Interviewer: How does a binder grip a helical surface where acidic side chains surround a tryptophan and its greasy neighbours? That is the problem on this Burkholderiales toxin, from the RelE/ParE family of type II toxin-antitoxin systems.

The target sequence is: MSRTLHLTESAEADLSEIWSYIAEEASEKTAQHFISKLQETCRKVLSFPEGQPARPLIASNLRVTFHGAYAIYYTYTEDTVYSVRVLHGARDISRIMAKGGFS

The starting minibinder, 90 residues long, is: MTEEQKEAVRAGLRRLRFRLAQQNSSETLEEFAEAVERILESLARDLEALGGSERDRKILEEAIKDVKGNYGSPEDIEKAMTEYLLELLQ

In silico complex, binder last:
């Protein structure tokens, strides 16, 4: 039985910002292709979500995987991987944590 | 409206456009409307947390009631909800 992928509201918002930025700077086609690659990377962790680096200082059970410069933060259960944030790697994680941005 | 409130509305507009871009032929109009409803509800919560006015709350309440109205396409829903959100920015 395979796990499903669920995007939290925060992860959807992150993706919408990435999509909008690329669409404005290049094209909607380019933006859609990039979003598809991020989503493909998320799906790759479904079979073994505990195999990616942990970030326990941010939250227990939080893992990260990467596509290019973007860090994809997720949690998981037996049945589901929850993508919780998608952030450019230069972003200040401490500031985002202070605003409650990993829930 | 404060700049934080305006930015929340602009983020909502970006989420609407992104959500339309993600729809596919297997998604029903009702499923799309439900996804847009969740976006509007999230914006309503954000504006309430930022101290949004009664006017702002009423506009969003009407948008949320209207999202499952008699529309012909996801594009028609996105356009109608965009108009509600642009009204907030006036």
């Amino acid at each position: 039985m395979s796990r499903t992928l669920h995007l939290t509201e925060s992860a959807e918002a992150d993706l919408s910002e990435i999509w909008s930025y690329i669409a404005e700077e290049a094209s909607e086609k380019t933006a859609q292709h990039f979003i598809s690659k991020l989503q493909e990377t998320c799906r790759k962790v479904l079979s073994f979500p505990e195999g990616q680096p942990a970030r326990p200082l941010i939250a227990s059970n939080l893992r990260v995987t990467f596509h290019g410069a973007y860090a994809i933060y997720y949690t998981y259960t037996e049945d589901t991987v929850y993508s919780v944030r998608v952030l450019h790697g230069a972003r200040d994680i401490s500031r985002i944590m202070a605003k409650g941005g990993f829930s | 409206m404060t700049e934080e409130q305006k930015e929340a509305v602009r983020a909502g507009l970006r989420r609407l456009r992104f959500r339309l871009a993600q729809q596919n032929s297997s998604e029903t109009l009702e499923e799309f409307a439900e996804a847009v409803e969740r976006i509007l509800e999230s914006l309503a919560r954000d504006l309430e947390a930022l101290g949004g006015s009664e006017r702002d709350r009423k506009i969003l309440e009407e948008a949320i009631k209207d999202v499952k109205g008699n529309y012909g396409s996801p594009e028609d829903i996105e356009k109608a909800m965009t108009e509600y959100l642009l009204e907030l920015l006036q």

Designer: Every structure and outcome here is a computed prediction, untested by experiment. The binder mainly uses its first helix, setting Phe18 against the hydrophobic patch and arginines against the glutamates. From helix 2, its Arg45 forms a salt bridge with target Glu9.

Interviewer: Take binder arginine 10 to tyrosine, in helix 1, with glycine 52 to alanine, in a loop. Neither original residue has a steady target contact. Which way, if any, would binding move?

Designer: Upward, by prediction, so this becomes the running best. Neither new residue holds on to the target either, so their contacts don't explain the gain.

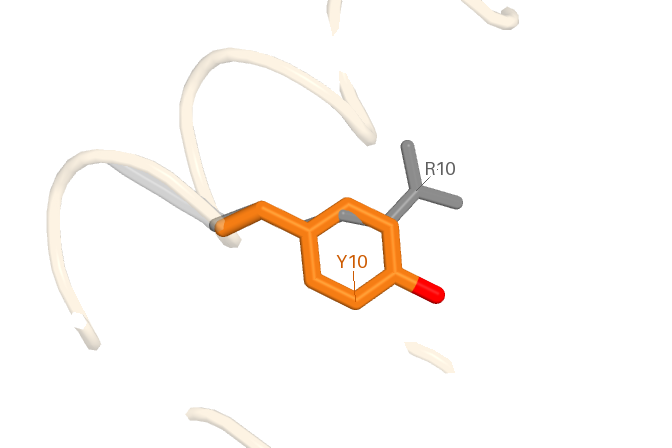
Arginine 10 to tyrosine, with the old side chain gray and the new one orange; target residues, blue in other close-ups, are too distant to appear. Dashes in these pictures mark polar contacts in a single prediction; the text goes by what most predictions agree on, which may be fewer bonds.

Interviewer: Binder Arg17 lies against target Trp19 and pairs with Glu28, while binder Phe18 nestles among target Leu15, Ser16, Trp19 and Ile35. Does arginine 17 to tyrosine with phenylalanine 18 to isoleucine cost any binding?

Designer: Yes, the predicted loss is large, and the binder can't be reliably placed. Removing a salt bridge and a well-packed ring together may be responsible.

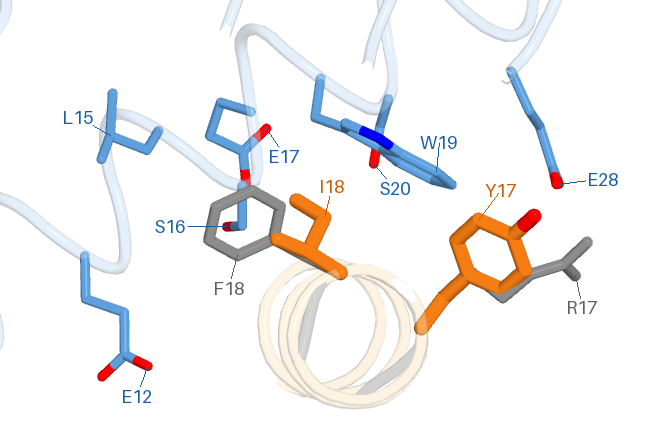
Arginine 17 to tyrosine and phenylalanine 18 to isoleucine, overlaid on the earlier pose near target Leu15, Trp19 and Glu28.

Interviewer: Binder Arg14 forms a salt bridge with target Glu17 and rests against it and Ser20. Is arginine 14 to lysine with phenylalanine 18 to isoleucine an upgrade or a downgrade?

Designer: A steep predicted downgrade, with no dependable bound arrangement. Lysine keeps the positive charge, so suspicion falls on the missing ring, though lysine's shorter reach could also matter.

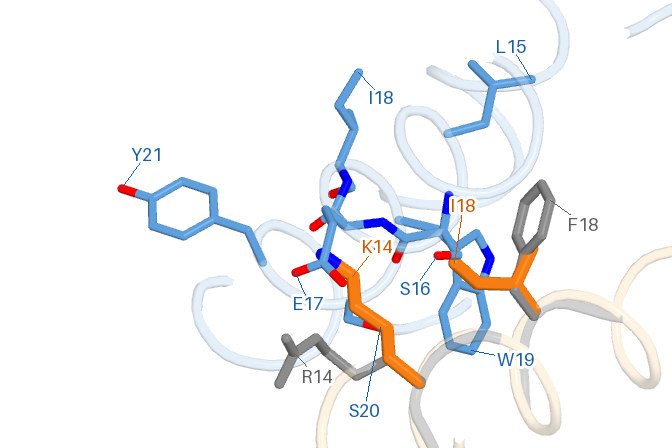
Arginine 14 to lysine and phenylalanine 18 to isoleucine, overlaid on the earlier pose near target Glu17, Trp19 and Ser20.

Interviewer: Binder Ala21 sits against target Trp19. Predict how phenylalanine 18 to valine with alanine 21 to tyrosine affects complex formation.

Designer: It is predicted to be strongly disfavoured, and the binder's position is uncertain. Valine probably covers too little of the hydrophobic patch, while tyrosine adds bulk beside the tryptophan.

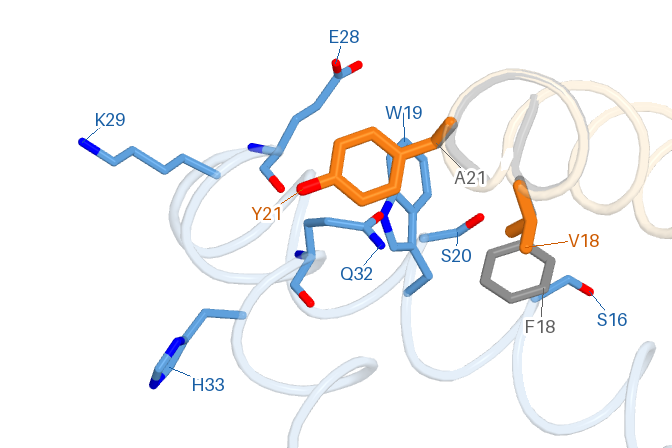
Phenylalanine 18 to valine and alanine 21 to tyrosine, overlaid on the earlier pose near target Trp19, Glu28 and Gln32.

Interviewer: Binder Ala11 only grazes target Glu17. In what direction would alanine 11 to leucine with alanine 21 to serine move binding?

Designer: Downward, in the prediction. Leu11 now leans on target Glu17, and Ser21 still meets target Trp19. A hydroxyl may suit that ring less than a plain methyl does, or leucine may be a poor neighbour for an acid.

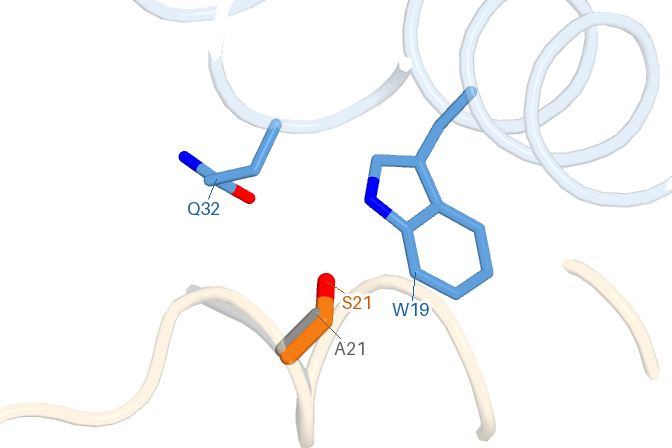
Alanine 21 to serine, beside target Trp19 and Gln32.

Interviewer: Back at the binder residues facing target Trp19, does arginine 17 to lysine with phenylalanine 18 to isoleucine cost us anything?

Designer: Yes, much of the predicted binding is lost, and no convincing complex emerges. Again, keeping the charge isn't enough when isoleucine occupies position 18, which suggests that its branched shape can't replace a flat ring.

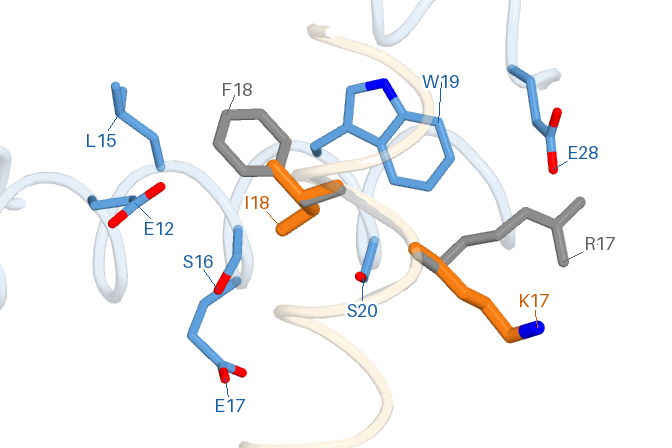
Arginine 17 to lysine and phenylalanine 18 to isoleucine, overlaid on the earlier pose near target Leu15, Trp19 and Glu28.

Interviewer: Binder Gln22, at the end of helix 1, hydrogen-bonds to target Gln32. Is glutamine 22 to tryptophan, with arginine 14 to asparagine opposite target Glu17, an upgrade or a downgrade?

Designer: A downgrade, as modelled. Yet Trp22 reaches target Leu5, Leu7, Leu15, Ile35, Leu38 and Gln39, with a backbone hydrogen bond to Gln39. Binder Phe18 gains target Leu7 and Glu12, and binder Arg19 pairs with that glutamate. Asn14 hydrogen-bonds to target Ser20, but the bridge to Glu17 is gone, and binder Arg15 leaves target Ala13. The added contacts apparently don't repay the lost ones.

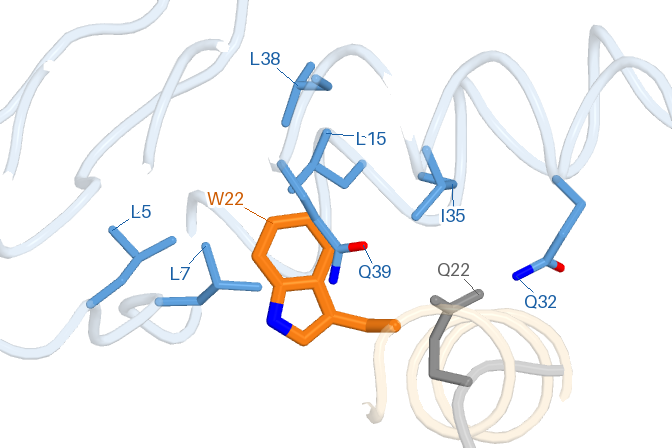
Glutamine 22 to tryptophan, among target Leu5, Leu7, Leu15, Ile35, Leu38 and Gln39.

Interviewer: Predict complex formation for alanine 21 to isoleucine with glutamine 22 to tyrosine, replacing the partners of target Trp19 and Gln32.

Designer: It is expected to be heavily disfavoured, with no trustworthy placement. Larger side chains at adjacent positions may crowd this end of the helix, and glutamine's hydrogen bond is given up.

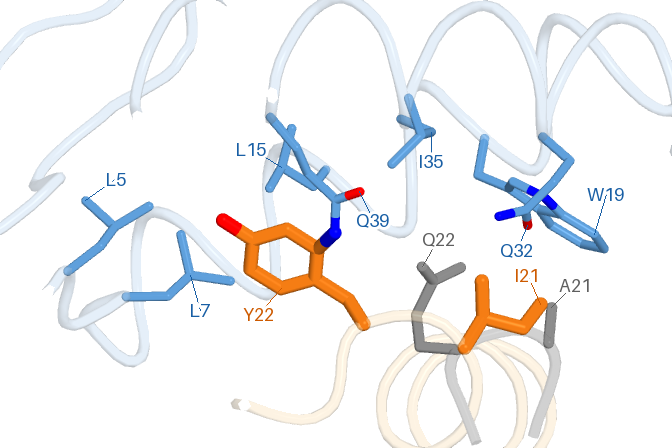
Alanine 21 to isoleucine and glutamine 22 to tyrosine, near target Trp19, Gln32 and Ile35.

Interviewer: Binder Arg19 just brushes target Glu12. Where would arginine 19 to histidine with alanine 21 to tyrosine move binding?

Designer: Downward, by prediction. His19 stays marginal, while Tyr21 touches target Trp19 and Glu28 and hydrogen-bonds to the latter. Those contacts don't explain the decline. They do show that tyrosine can fit here, hinting that valine contributes to the larger loss when the two are paired.

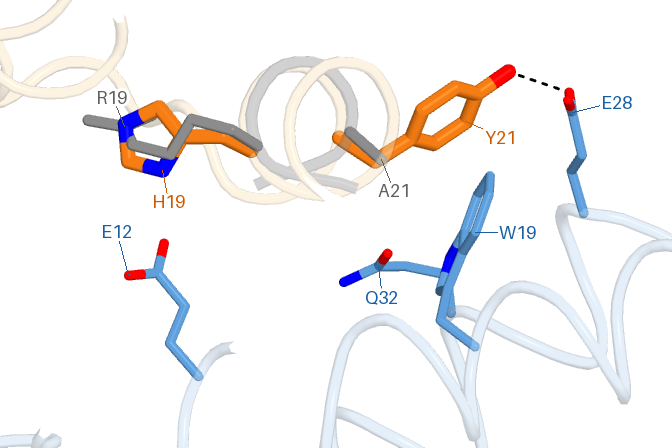
Arginine 19 to histidine and alanine 21 to tyrosine, near target Glu12, Trp19 and Glu28.

Interviewer: In the running best, binder Arg15 touches target Ala13 and forms salt bridges with Glu9 and Glu12. Is there a binding cost to arginine 15 to glutamate with phenylalanine 18 to tryptophan?

Designer: Yes, a heavy predicted cost, and the binding geometry is unresolved. Glutamate probably repels the target's acids, and tryptophan may be too large for phenylalanine's place. Either could dominate.

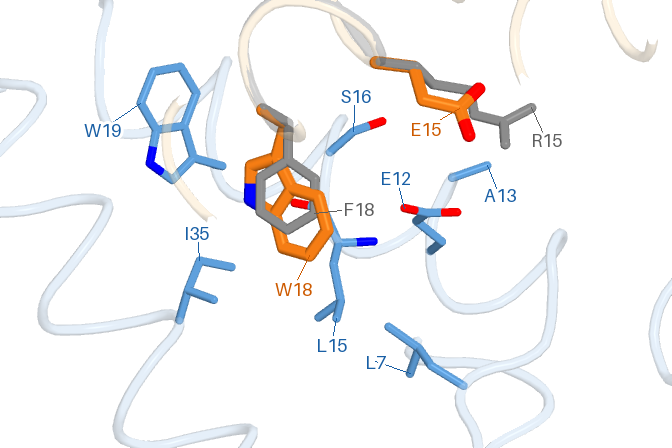
Arginine 15 to glutamate and phenylalanine 18 to tryptophan, overlaid on the earlier pose near target Glu12, Trp19 and Ile35.

Interviewer: Phenylalanine 18 to valine with alanine 21 to phenylalanine again alters the binder's neighbours of target Trp19. Upgrade or downgrade?

Designer: A severe computed downgrade, without a credible docking position. A ring one helical turn along seems unable to stand in for the ring at 18.

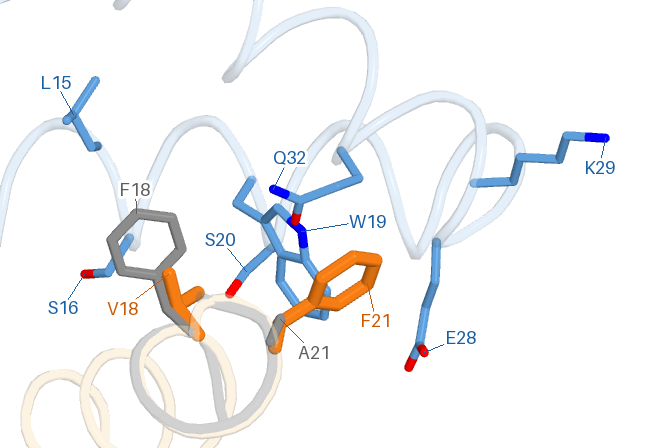
Phenylalanine 18 to valine and alanine 21 to phenylalanine, overlaid on the earlier pose near target Leu15, Trp19 and Gln32.

Interviewer: Predict the effect of arginine 14 to asparagine with phenylalanine 18 to serine, opposite target Glu17 and the hydrophobic patch.

Designer: Complex formation is predicted to be sharply disfavoured, and the binder finds no clear seat. Asn14 does allow a defined complex alongside Phe18 and Trp22, so small, polar serine is the likelier source of the extra damage.

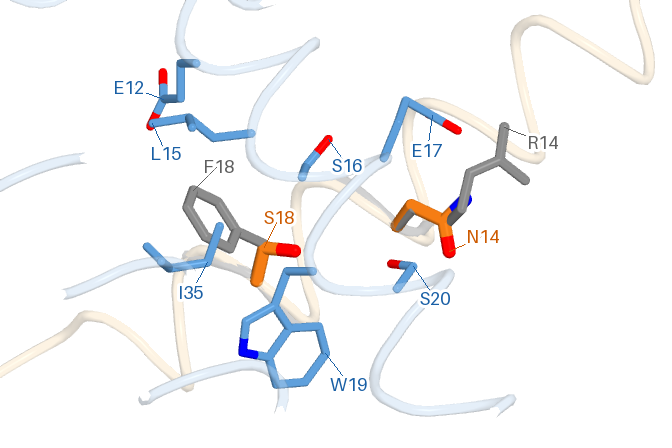
Arginine 14 to asparagine and phenylalanine 18 to serine, overlaid on the earlier pose near target Glu17, Trp19 and Ile35.

Interviewer: Which way would binding go with arginine 17 to methionine and alanine 21 to serine, where both original residues rest on target Trp19?

Designer: Far downward, as predicted, with no settled arrangement. Ser21 brings a milder loss when paired with Leu11, so methionine's inability to form a salt bridge with target Glu28 probably matters.

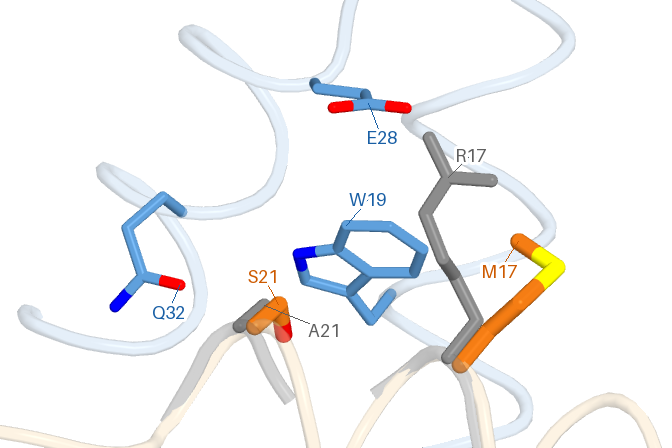
Arginine 17 to methionine and alanine 21 to serine, near target Trp19, Glu28 and Gln32.

Interviewer: Do we lose anything with arginine 15 to valine and arginine 19 to glutamine, replacing the binder's charges near target Glu12?

Designer: Yes, predicted binding falls a long way, and the complex is ill defined. The acidic patch plausibly needs a polar partner, and valine's side chain offers neither charge nor hydrogen bonds. The mutation at 19 may contribute too.

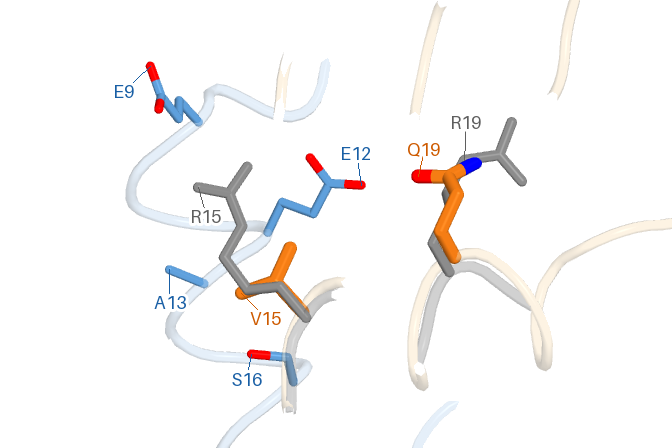
Arginine 15 to valine and arginine 19 to glutamine, overlaid on the earlier pose near target Glu9, Glu12 and Ala13.

Interviewer: Arginine 15 to histidine replaces the partner of target Glu9 and Glu12. It comes with glutamate 83 to lysine, at a helix 4 position without lasting target contact. Upgrade or downgrade?

Designer: A predicted upgrade, and both mutations join Tyr10 and Ala52 in the running best. His15 hydrogen-bonds to target Glu12 and fits against Glu12, Ala13 and Ser16, although arginine's salt bridges go, as does binder Ser42's hydrogen bond to target Glu9. A compact polar ring may suit this spot. Lys83 makes no steady contact, but its charge could favour an acidic site, so neither mutation gets sole credit.

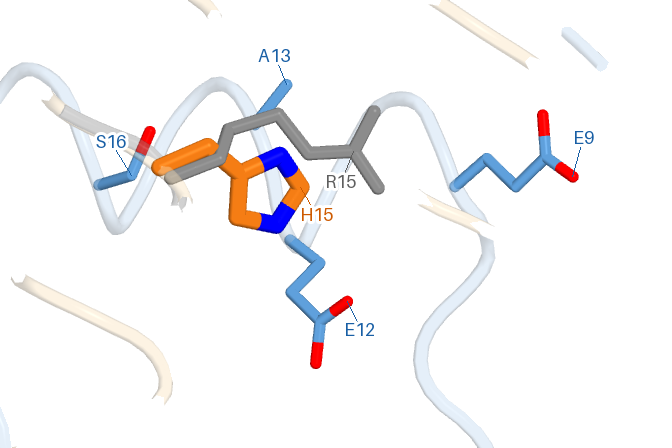
Arginine 15 to histidine, near target Glu9, Glu12, Ala13 and Ser16.

Interviewer: Binder Ala11 still hardly reaches target Glu17, and binder Gln23, in a loop, has no regular target partner. In what direction would alanine 11 to arginine with glutamine 23 to threonine move binding?

Designer: Upward, in the prediction, and both are kept. Arg11 lies against target Glu17, while binder Arg14 gives up that packing but retains its salt bridge. Leucine at 11 reaches the same glutamate in a losing variant, so positive charge may be the difference. Thr23 stays off the interface, though an indirect effect remains possible.

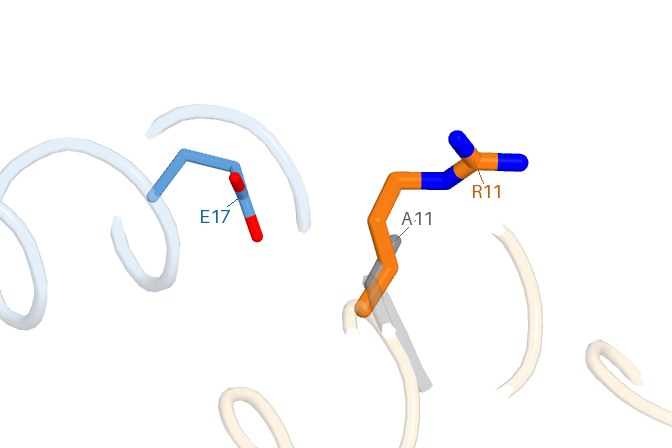
Alanine 11 to arginine, beside target Glu17.

Interviewer: Which design comes out best overall?

Designer: That one, predicted to be far better than the start. It carries Tyr10, Arg11, His15, Thr23, Ala52 and Lys83.

Its sequence is: MTEEQKEAVYRGLRHLRFRLAQTNSSETLEEFAEAVERILESLARDLEALGASERDRKILEEAIKDVKGNYGSPEDIEKAMTKYLLELLQ

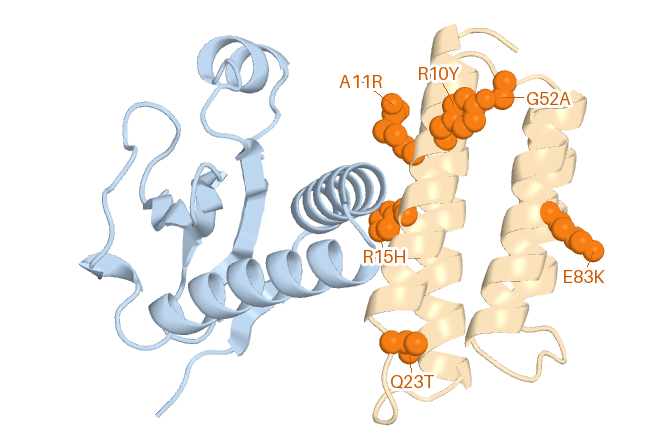
The whole final complex, with the target pale blue, the binder pale orange and the side chains that differ from the start as orange spheres.

Interviewer: So what does this target want from a binder?

Designer: The predictions favour a helix with phenylalanine at 18, seated among target Leu15, Ser16, Trp19 and Ile35. Every variant replacing it fares far worse, though each carries a second mutation. Around it they favour arginines: at 11 and 14 for target Glu17, at 17 for target Trp19 and Glu28, and the unvaried Arg45 for target Glu9. Position 15 seems to need a hydrogen-bond donor for target Glu12, with histidine in the best design. Small Ala21 suits target Trp19, and Gln22 supplies a polar partner for target Gln32.

They argue against glutamate or valine at 15, against removing the charge at 14 or 17, and against extra bulk at 21 or 22, even when that bulk adds contacts. Since the mutations all come in pairs, these preferences for single positions remain inferences.